# Tuning a minibinder, side chain by side chain

The target is a phosphomevalonate dehydratase small subunit-like domain-containing protein from Thermoprotei.

Target sequence: MKLFPVKIIVDGDCEGEPVVINRSISFFGEVDPINGIVRPENISITGKALIFRGSRGSTVGSYIIYALRYYGKSPSCMIVENAEPILITGCVLSDTPLFVTDNYNELTRYVMEKTRTIVHEKGRGFIVVRE

Starting binder: MDEKEIFKKFLKVLIKLMKSSKDDKDLLKELYKLAKEVRKILKEDPGAFKEFKKIIFEYDKEN

Predicted structure:
């Protein structure tokens, strides 16, 4: 068990298996909100604690993040190196918890060593990496 | 203010903040507030999702 402090951008509970996509994501270009997958990796993010560097691309990205919620395919939360306005507003729209870490490289390395569960309790401001 | 006008105001503020080279805390606060208003509309009005999609895609073509 290890604790990683985070900056809360959109607060909420999170519990899920981590998925690391070690790059920026263009939600409009790379995410299928109907199926909850990220291309080209074809990785399911539904119900996961999604760890990635941040979002890029057009304002349609905010709509795509909401559409994930609309279709019941949202991740449990998002943990990013940087949060820009498209990502922030998409997560507000969809009630998707959003956290920023200053320890992105350490977090991703720790997570990738073993399969683990990530937990955040509303208001805490740190994530728990279990097992 | 009607739903369409709230959606349009949300997008105008979002686009303005994205084009800013500086961290504008007042604009980000306004954007956060507008996002919450849009979220409430989307939850309460079944037809709003389709209209929101339409408006976002129209703004994307213009910008």
């Amino acid at each position: 068990m290890k604790l990683f402090p985070v900056k809360i951008i959109v607060d909420g509970d999170c519990e899920g298996e981590p998925v690391v996509i070690n790059r920026s994501i263009s939600f409009f270009g790379e995410v299928d909100p109907i199926n909850g997958i990220v291309r080209p990796e074809n990785i399911s993010i539904t119900g996961k604690a999604l760890i990635f560097r941040g979002s890029r691309g057009s304002t349609v990205g905010s709509y795509i993040i909401y559409a994930l919620r609309y279709y019941g395919k949202s991740p449990s939360c998002m943990i990013v190196e940087n949060a820009e306005p498209i990502l922030i507003t998409g997560c507000v729209l969809s009630d998707t918890p959003l956290f920023v870490t200053d320890n992105y490289n350490e977090l991703t390395r720790y997570v990738m060593e073993k399969t683990r569960t990530i937990v955040h309790e509303k208001g805490r401001g740190f994530i728990v990496v279990r097992e | 203010m009607d739903e369409k006008e709230i959606f349009k105001k949300f997008l105008k503020v979002l686009i303005k903040l994205m084009k800013s080279s500086k961290d504008d805390k007042d604009l980000l606060k306004e954007l956060y507030k507008l996002a919450k208003e849009v979220r409430k509309i989307l939850k309460e009005d079944p037809g709003a999702f389709k209209e929101f999609k339409k408006i976002i895609f129209e703004y994307d073509k213009e910008n």

Nothing here was measured: every structure and outcome is a computed prediction.

## 1. Met18 to Arg, Tyr32 to Pro

Binder Met18 rests on target Thr59 and Ile86. Binder Tyr32 covers target Ile88 and Val92 and hydrogen-bonds to the target's Ile9 backbone. Does replacing them affect binding at all?

Yes, predicted binding is far weaker, with no reliable placement for the binder. Proline probably disrupts helix 2, while arginine brings charge to a largely nonpolar patch. The starting design remains the template for further replacements.

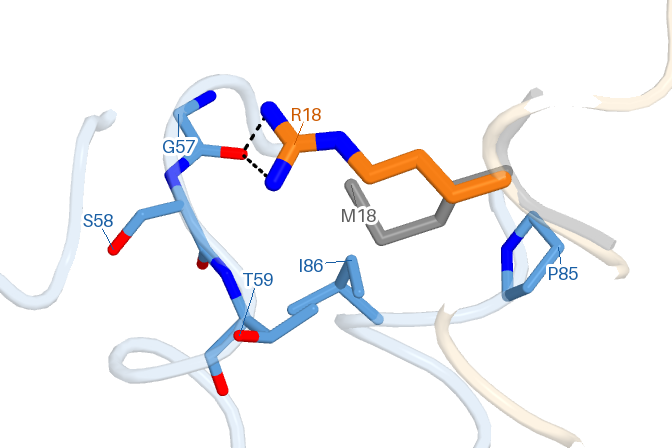
Met18 to Arg near target Thr59, Pro85 and Ile86, with the old side chain gray, the new one orange and target residues blue. The close-ups each come from a single predicted structure, whose polar contacts are dashed; the discussion ignores those that don't recur across predictions.

## 2. Leu14 to Thr, Ile56 to Ser

Binder Leu14 sits against target Thr59, Pro85 and Ile86, and binder Ile56 against target Val60 and Tyr63. Do smaller, polar replacements hurt or help?

They help, in the prediction, and this variant becomes the template. Both new residues only graze the target, but binder Ile15, Met18 and Phe49 gain contacts with target Thr59, Pro85 and Tyr71, respectively. Less bulk may let the helices settle differently.

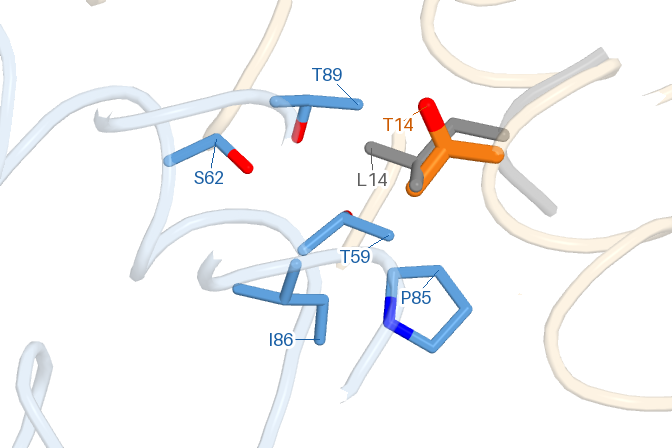
Leu14 to Thr beside target Thr59, Pro85, Ile86 and Thr89.

## 3. Thr14 to Ser, Arg39 to Phe

Binder Thr14 skims the patch around target Pro85. Binder Arg39 hydrogen-bonds to the target's Val92 backbone, touches its Leu93 and forms a salt bridge with its Asp95. Is this variant predicted to strengthen or weaken binding?

To weaken it greatly, leaving no dependable bound arrangement. Phenylalanine cannot make arginine's polar bonds, a plausible cause, though serine may contribute.

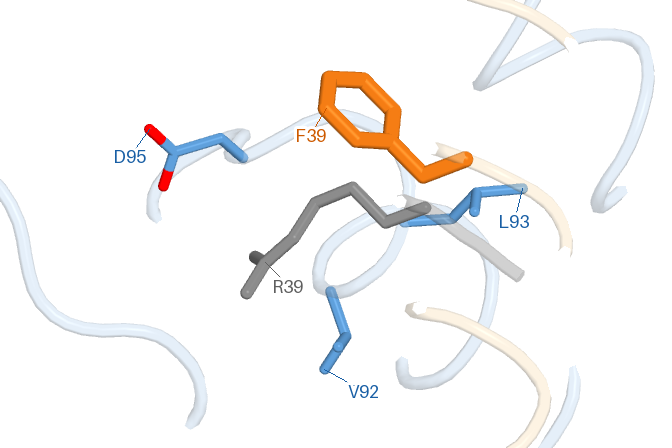
Arg39 to Phe beside target Val92, Leu93 and Asp95.

## 4. Lys36 to Gln, Phe49 to Leu

Binder Lys36 brushes target Val92, while binder Phe49 nestles among target Tyr63, Tyr66, Ala67, Tyr70 and Tyr71. Do these replacements make any difference?

Yes, modelled binding weakens. Glutamine keeps the glancing contact, but leucine misses target Ala67 and Tyr71. This tyrosine-rich patch probably prefers a broad aromatic ring.

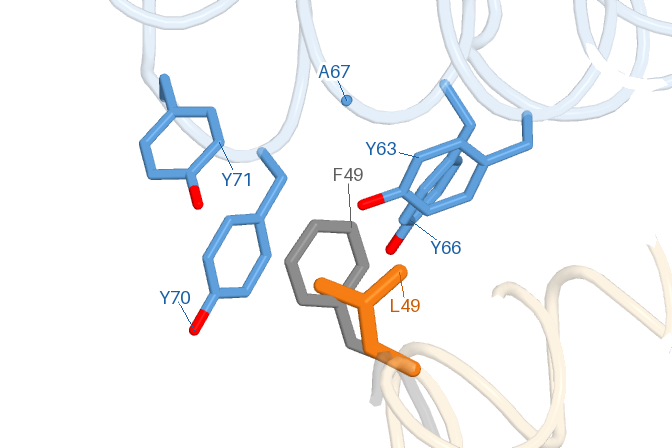
Phe49 to Leu among target Tyr63, Tyr66, Ala67, Tyr70 and Tyr71.

## 5. Met18 to Ala, Phe49 to Leu

Binder Met18 lies on target Pro85 and Ile86, and binder Phe49 in the target's tyrosine cluster. Does trimming both help or hurt?

It hurts predicted binding. Alanine loses target Ile86, leucine again falls short, and binder Lys43 loses its salt bridge to target Asp95. The repeated setback casts suspicion on Leu49, though neither variant isolates it.

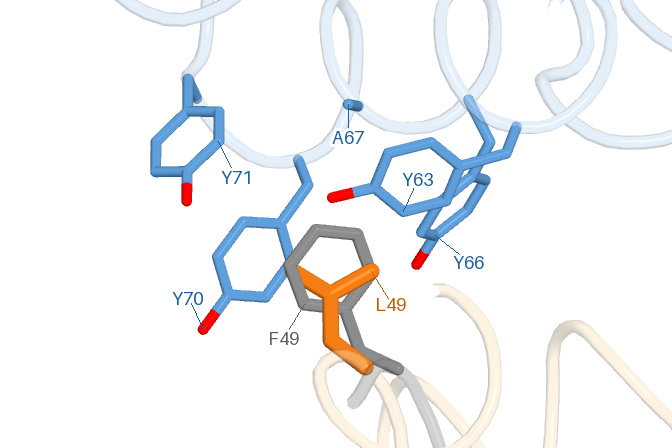
Phe49 to Leu, with target Ala67 and the surrounding tyrosines.

## 6. Phe10 to Ser, Lys53 to Tyr

Binder Phe10 contacts target Thr89 and Leu93, and binder Lys53 leans on target Tyr63. Should we expect stronger or weaker binding?

Neither: predicted binding stays about the same, and the template is kept. Serine makes little contact, but tyrosine reaches target Phe28 and Val60, and binder Phe7 picks up target Tyr63. Gains and losses may cancel.

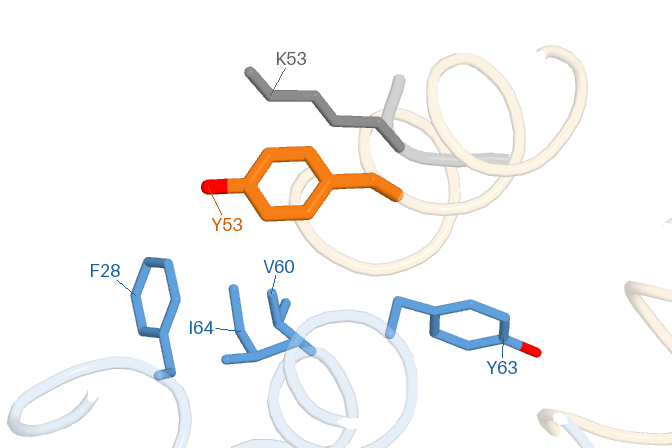
Lys53 to Tyr near target Phe28, Val60 and Tyr63.

## 7. Leu11 to Lys, Arg39 to Asp

Binder Leu11 hardly reaches target Thr59, while binder Arg39 pairs with target Asp95. Does altering their charges matter?

Yes, computed binding falls sharply, and no trustworthy complex emerges. Aspartate would likely repel target Asp95, and lysine may disturb the binder's own packing.

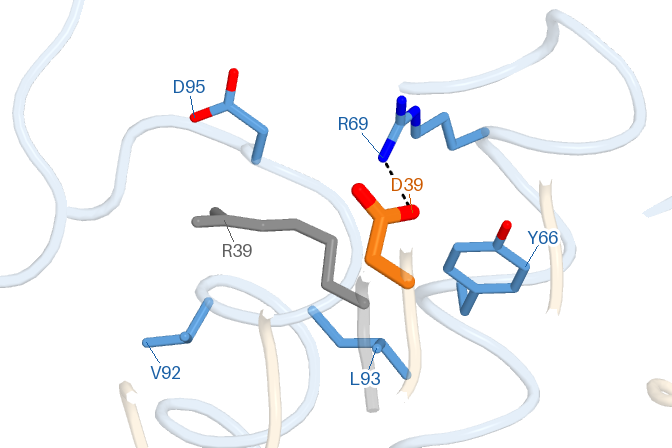
Arg39 to Asp near target Arg69, Val92, Leu93 and Asp95.

## 8. Arg39 to Lys, Lys50 to Asp

Binder Arg39 engages target Val92, Leu93 and Asp95, whereas binder Lys50 has no lasting target contact. Does this pair of replacements hurt or help?

It is predicted to hurt. Lys39 keeps the salt bridge and the contact with target Leu93 but loses the backbone hydrogen bond to target Val92. Either that loss or the charge reversal at position 50 could be responsible.

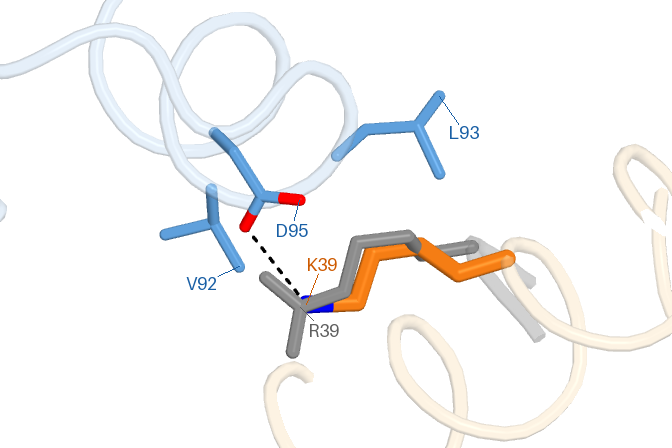
Arg39 to Lys beside target Val92, Leu93 and Asp95.

## 9. Ile15 to Leu, Asp60 to His

Binder Ile15 touches target Thr59. Binder Asp60 hydrogen-bonds to target Ser58 and rests on target Val60. Is binding predicted to tighten or loosen?

To tighten, making this the new template. Leucine holds the same contact, while histidine keeps aspartate's partners and adds target Phe28. Its ring plausibly suits a site offering both a hydroxyl and an aromatic surface, though leucine may share the credit.

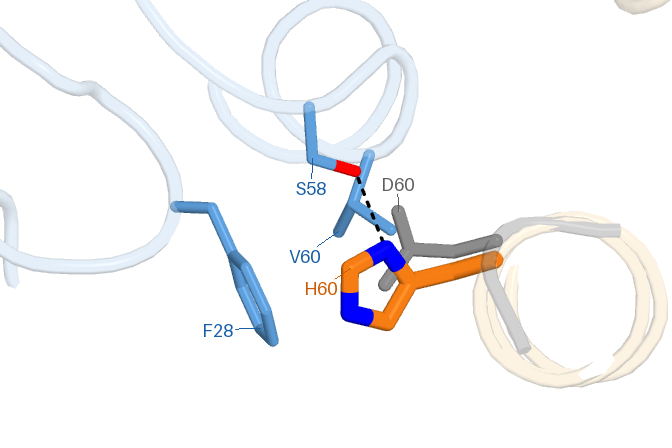
Asp60 to His beside target Phe28, Ser58 and Val60.

## 10. Thr14 to Leu, Lys53 to His

Binder Thr14 now sits against target Thr59, Pro85 and Ile86, and binder Lys53 against target Tyr63. Does this variant change binding at all?

Yes, predicted binding is much weaker. Yet leucine keeps the same partners, and histidine adds a hydrogen bond to target Tyr63. The contacts do not explain the drop.

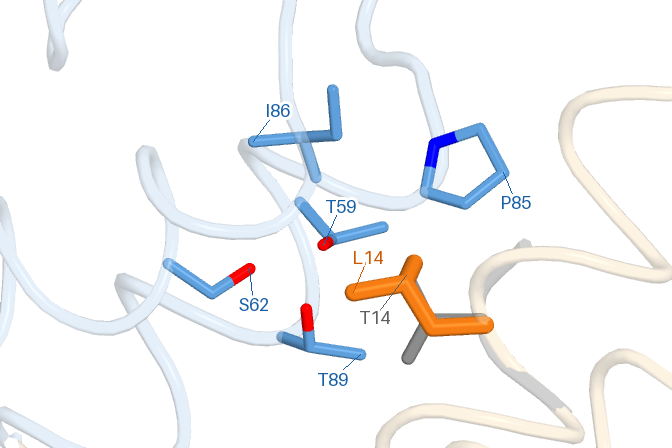
Thr14 to Leu beside target Thr59, Pro85 and Ile86.

## 11. Leu17 to Ala, Lys53 to His

Binder Leu17 meets target Pro85, and binder Lys53 meets target Tyr63. Do the replacements help or harm?

They harm modelled binding, although both contacts survive. Alanine may cover the proline less fully, or histidine may fit the tyrosine less well than flexible lysine does.

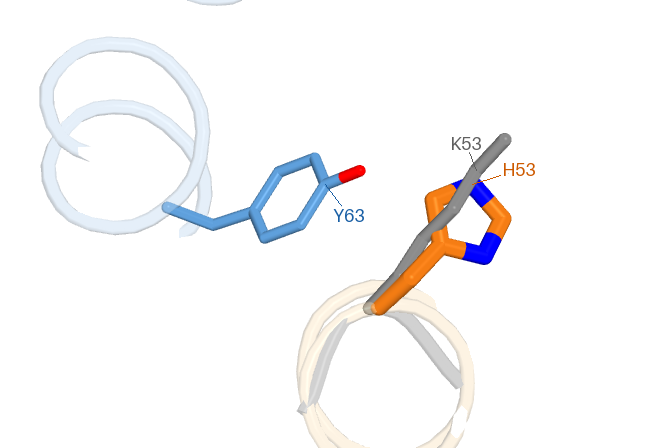
Lys53 to His next to target Tyr63.

## 12. Phe10 to Ile, Leu42 to Ile

Binder Phe10 spans target Ser62, Thr89 and Leu93, while binder Leu42 touches target Tyr66. Are isoleucines expected to strengthen or weaken binding?

The prediction is weaker binding. Ile10 loses target Ser62, Ile42 adds target Tyr70, and binder Arg39 and Lys43 both lose their salt bridges to target Asp95. Branching close to the backbone may shift helix 2.

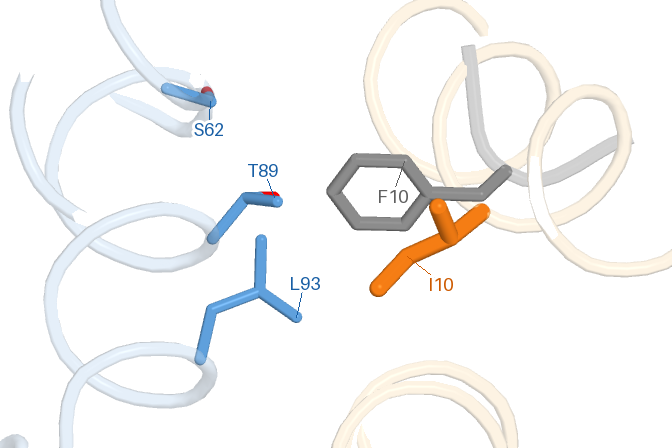
Phe10 to Ile near target Ser62, Thr89 and Leu93.

## 13. Leu11 to Trp, Lys43 to Leu

Binder Leu11 grazes target Thr59, and binder Lys43 forms a salt bridge with target Asp95. Does replacing them have any effect?

Yes, computed binding weakens. Tryptophan reaches target Ser62 and Tyr63, but binder Phe10 and Thr14 give up some contacts, and Leu43 finds no stable partner. Crowding or the missing salt bridge could outweigh the new packing.

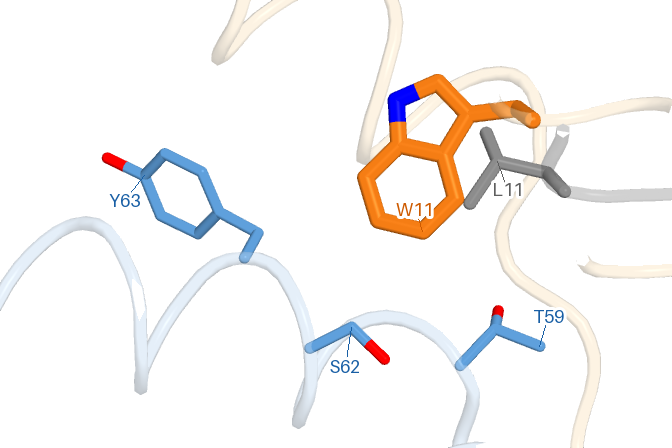
Leu11 to Trp near target Thr59, Ser62 and Tyr63.

## 14. Leu17 to Tyr, Tyr32 to Val

Binder Leu17 lies against target Pro85, and binder Tyr32 across target Ile88 and Val92. Does this variant hurt or help?

It hurts, by prediction. Tyr17 still meets the proline, but Val32 only brushes target Val92. Valine is probably too short to cover that hydrophobic surface.

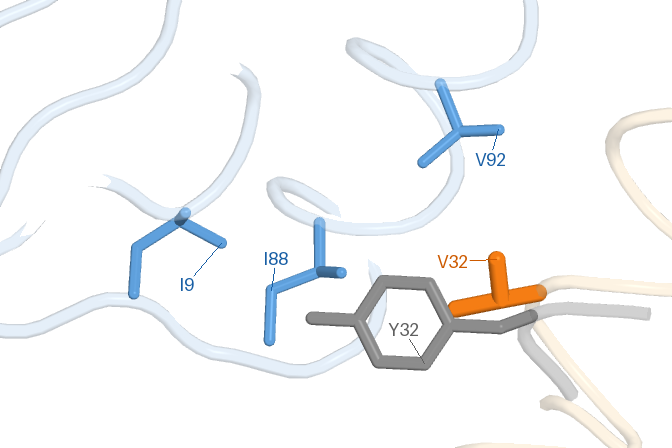
Tyr32 to Val near target Ile9, Ile88 and Val92.

## 15. Thr14 to Leu, Arg39 to Lys

Binder Thr14 contacts target Thr59, Pro85 and Ile86, while binder Arg39 holds target Val92, Leu93 and Asp95. Is the combination predicted to strengthen or weaken binding?

To strengthen it, and it becomes the template. Leucine keeps threonine's partners, and lysine retains the salt bridge without the backbone hydrogen bond. Binder Met18 trades target Pro85 for target Thr59, and binder Ser56 gains target Tyr63.

Leucine may fill its patch more fully. Both replacements appeared in earlier setbacks, which suggests that their companions there, His53 and Asp50, were costly, or that these two work best together.

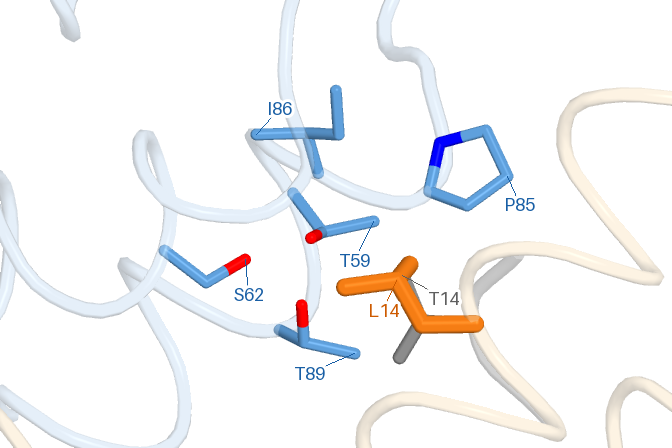
Thr14 to Leu among target Thr59, Ser62, Pro85, Ile86 and Thr89.

## 16. Ala48 to Gly, Lys53 to His

Binder Ala48 makes no consistent target contact, and binder Lys53 rests on target Tyr63. Do these replacements do anything to binding?

Yes, they are predicted to weaken it, though neither position changes partners. Glycine may loosen helix 3, and His53 has accompanied a decline every time, albeit never alone.

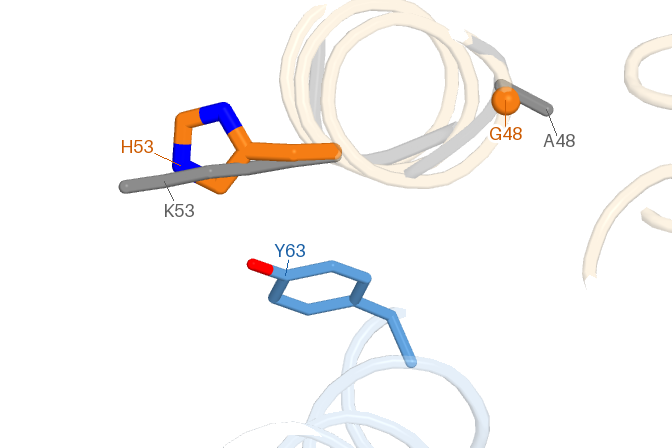
Lys53 to His and Ala48 to Gly, with target Tyr63.

## What this target wants

The best design is variant 15, predicted to bind far better than the start. It carries Ile15 to Leu, Arg39 to Lys, Ile56 to Ser and Asp60 to His.

Final binder: MDEKEIFKKFLKVLLKLMKSSKDDKDLLKELYKLAKEVKKILKEDPGAFKEFKKISFEYHKEN

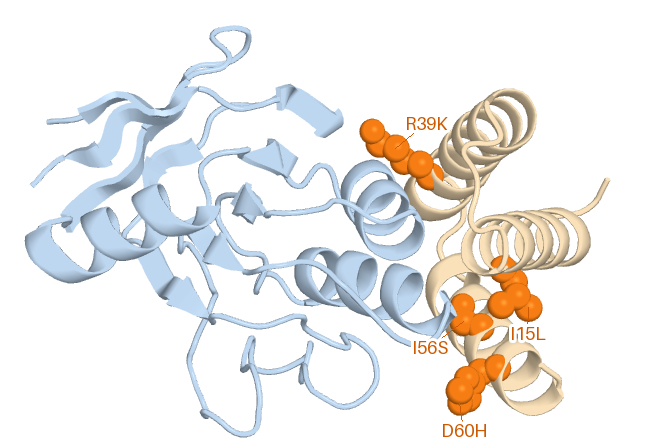
The final complex, with the target pale blue, the binder pale orange and side chains that differ from the start as orange spheres.

Because replacements came in pairs, preferences at single positions are inferences. The predictions favor hydrophobic side chains at binder positions 14, 15, 17 and 18, covering target Thr59, Pro85 and Ile86, although threonine also serves at 14. They favor aromatic rings at binder position 32, over target Ile88 and Val92, and at 49, within the target's tyrosine cluster.

Around that packing, they favor positive charges at binder positions 39 and 43 facing target Asp95, a small serine at 56, and a histidine at 60 that meets target Ser58 and Phe28. They argue against losing the positive charges, shrinking the rings at 32 and 49, placing histidine at 53, or putting proline or glycine into the helices.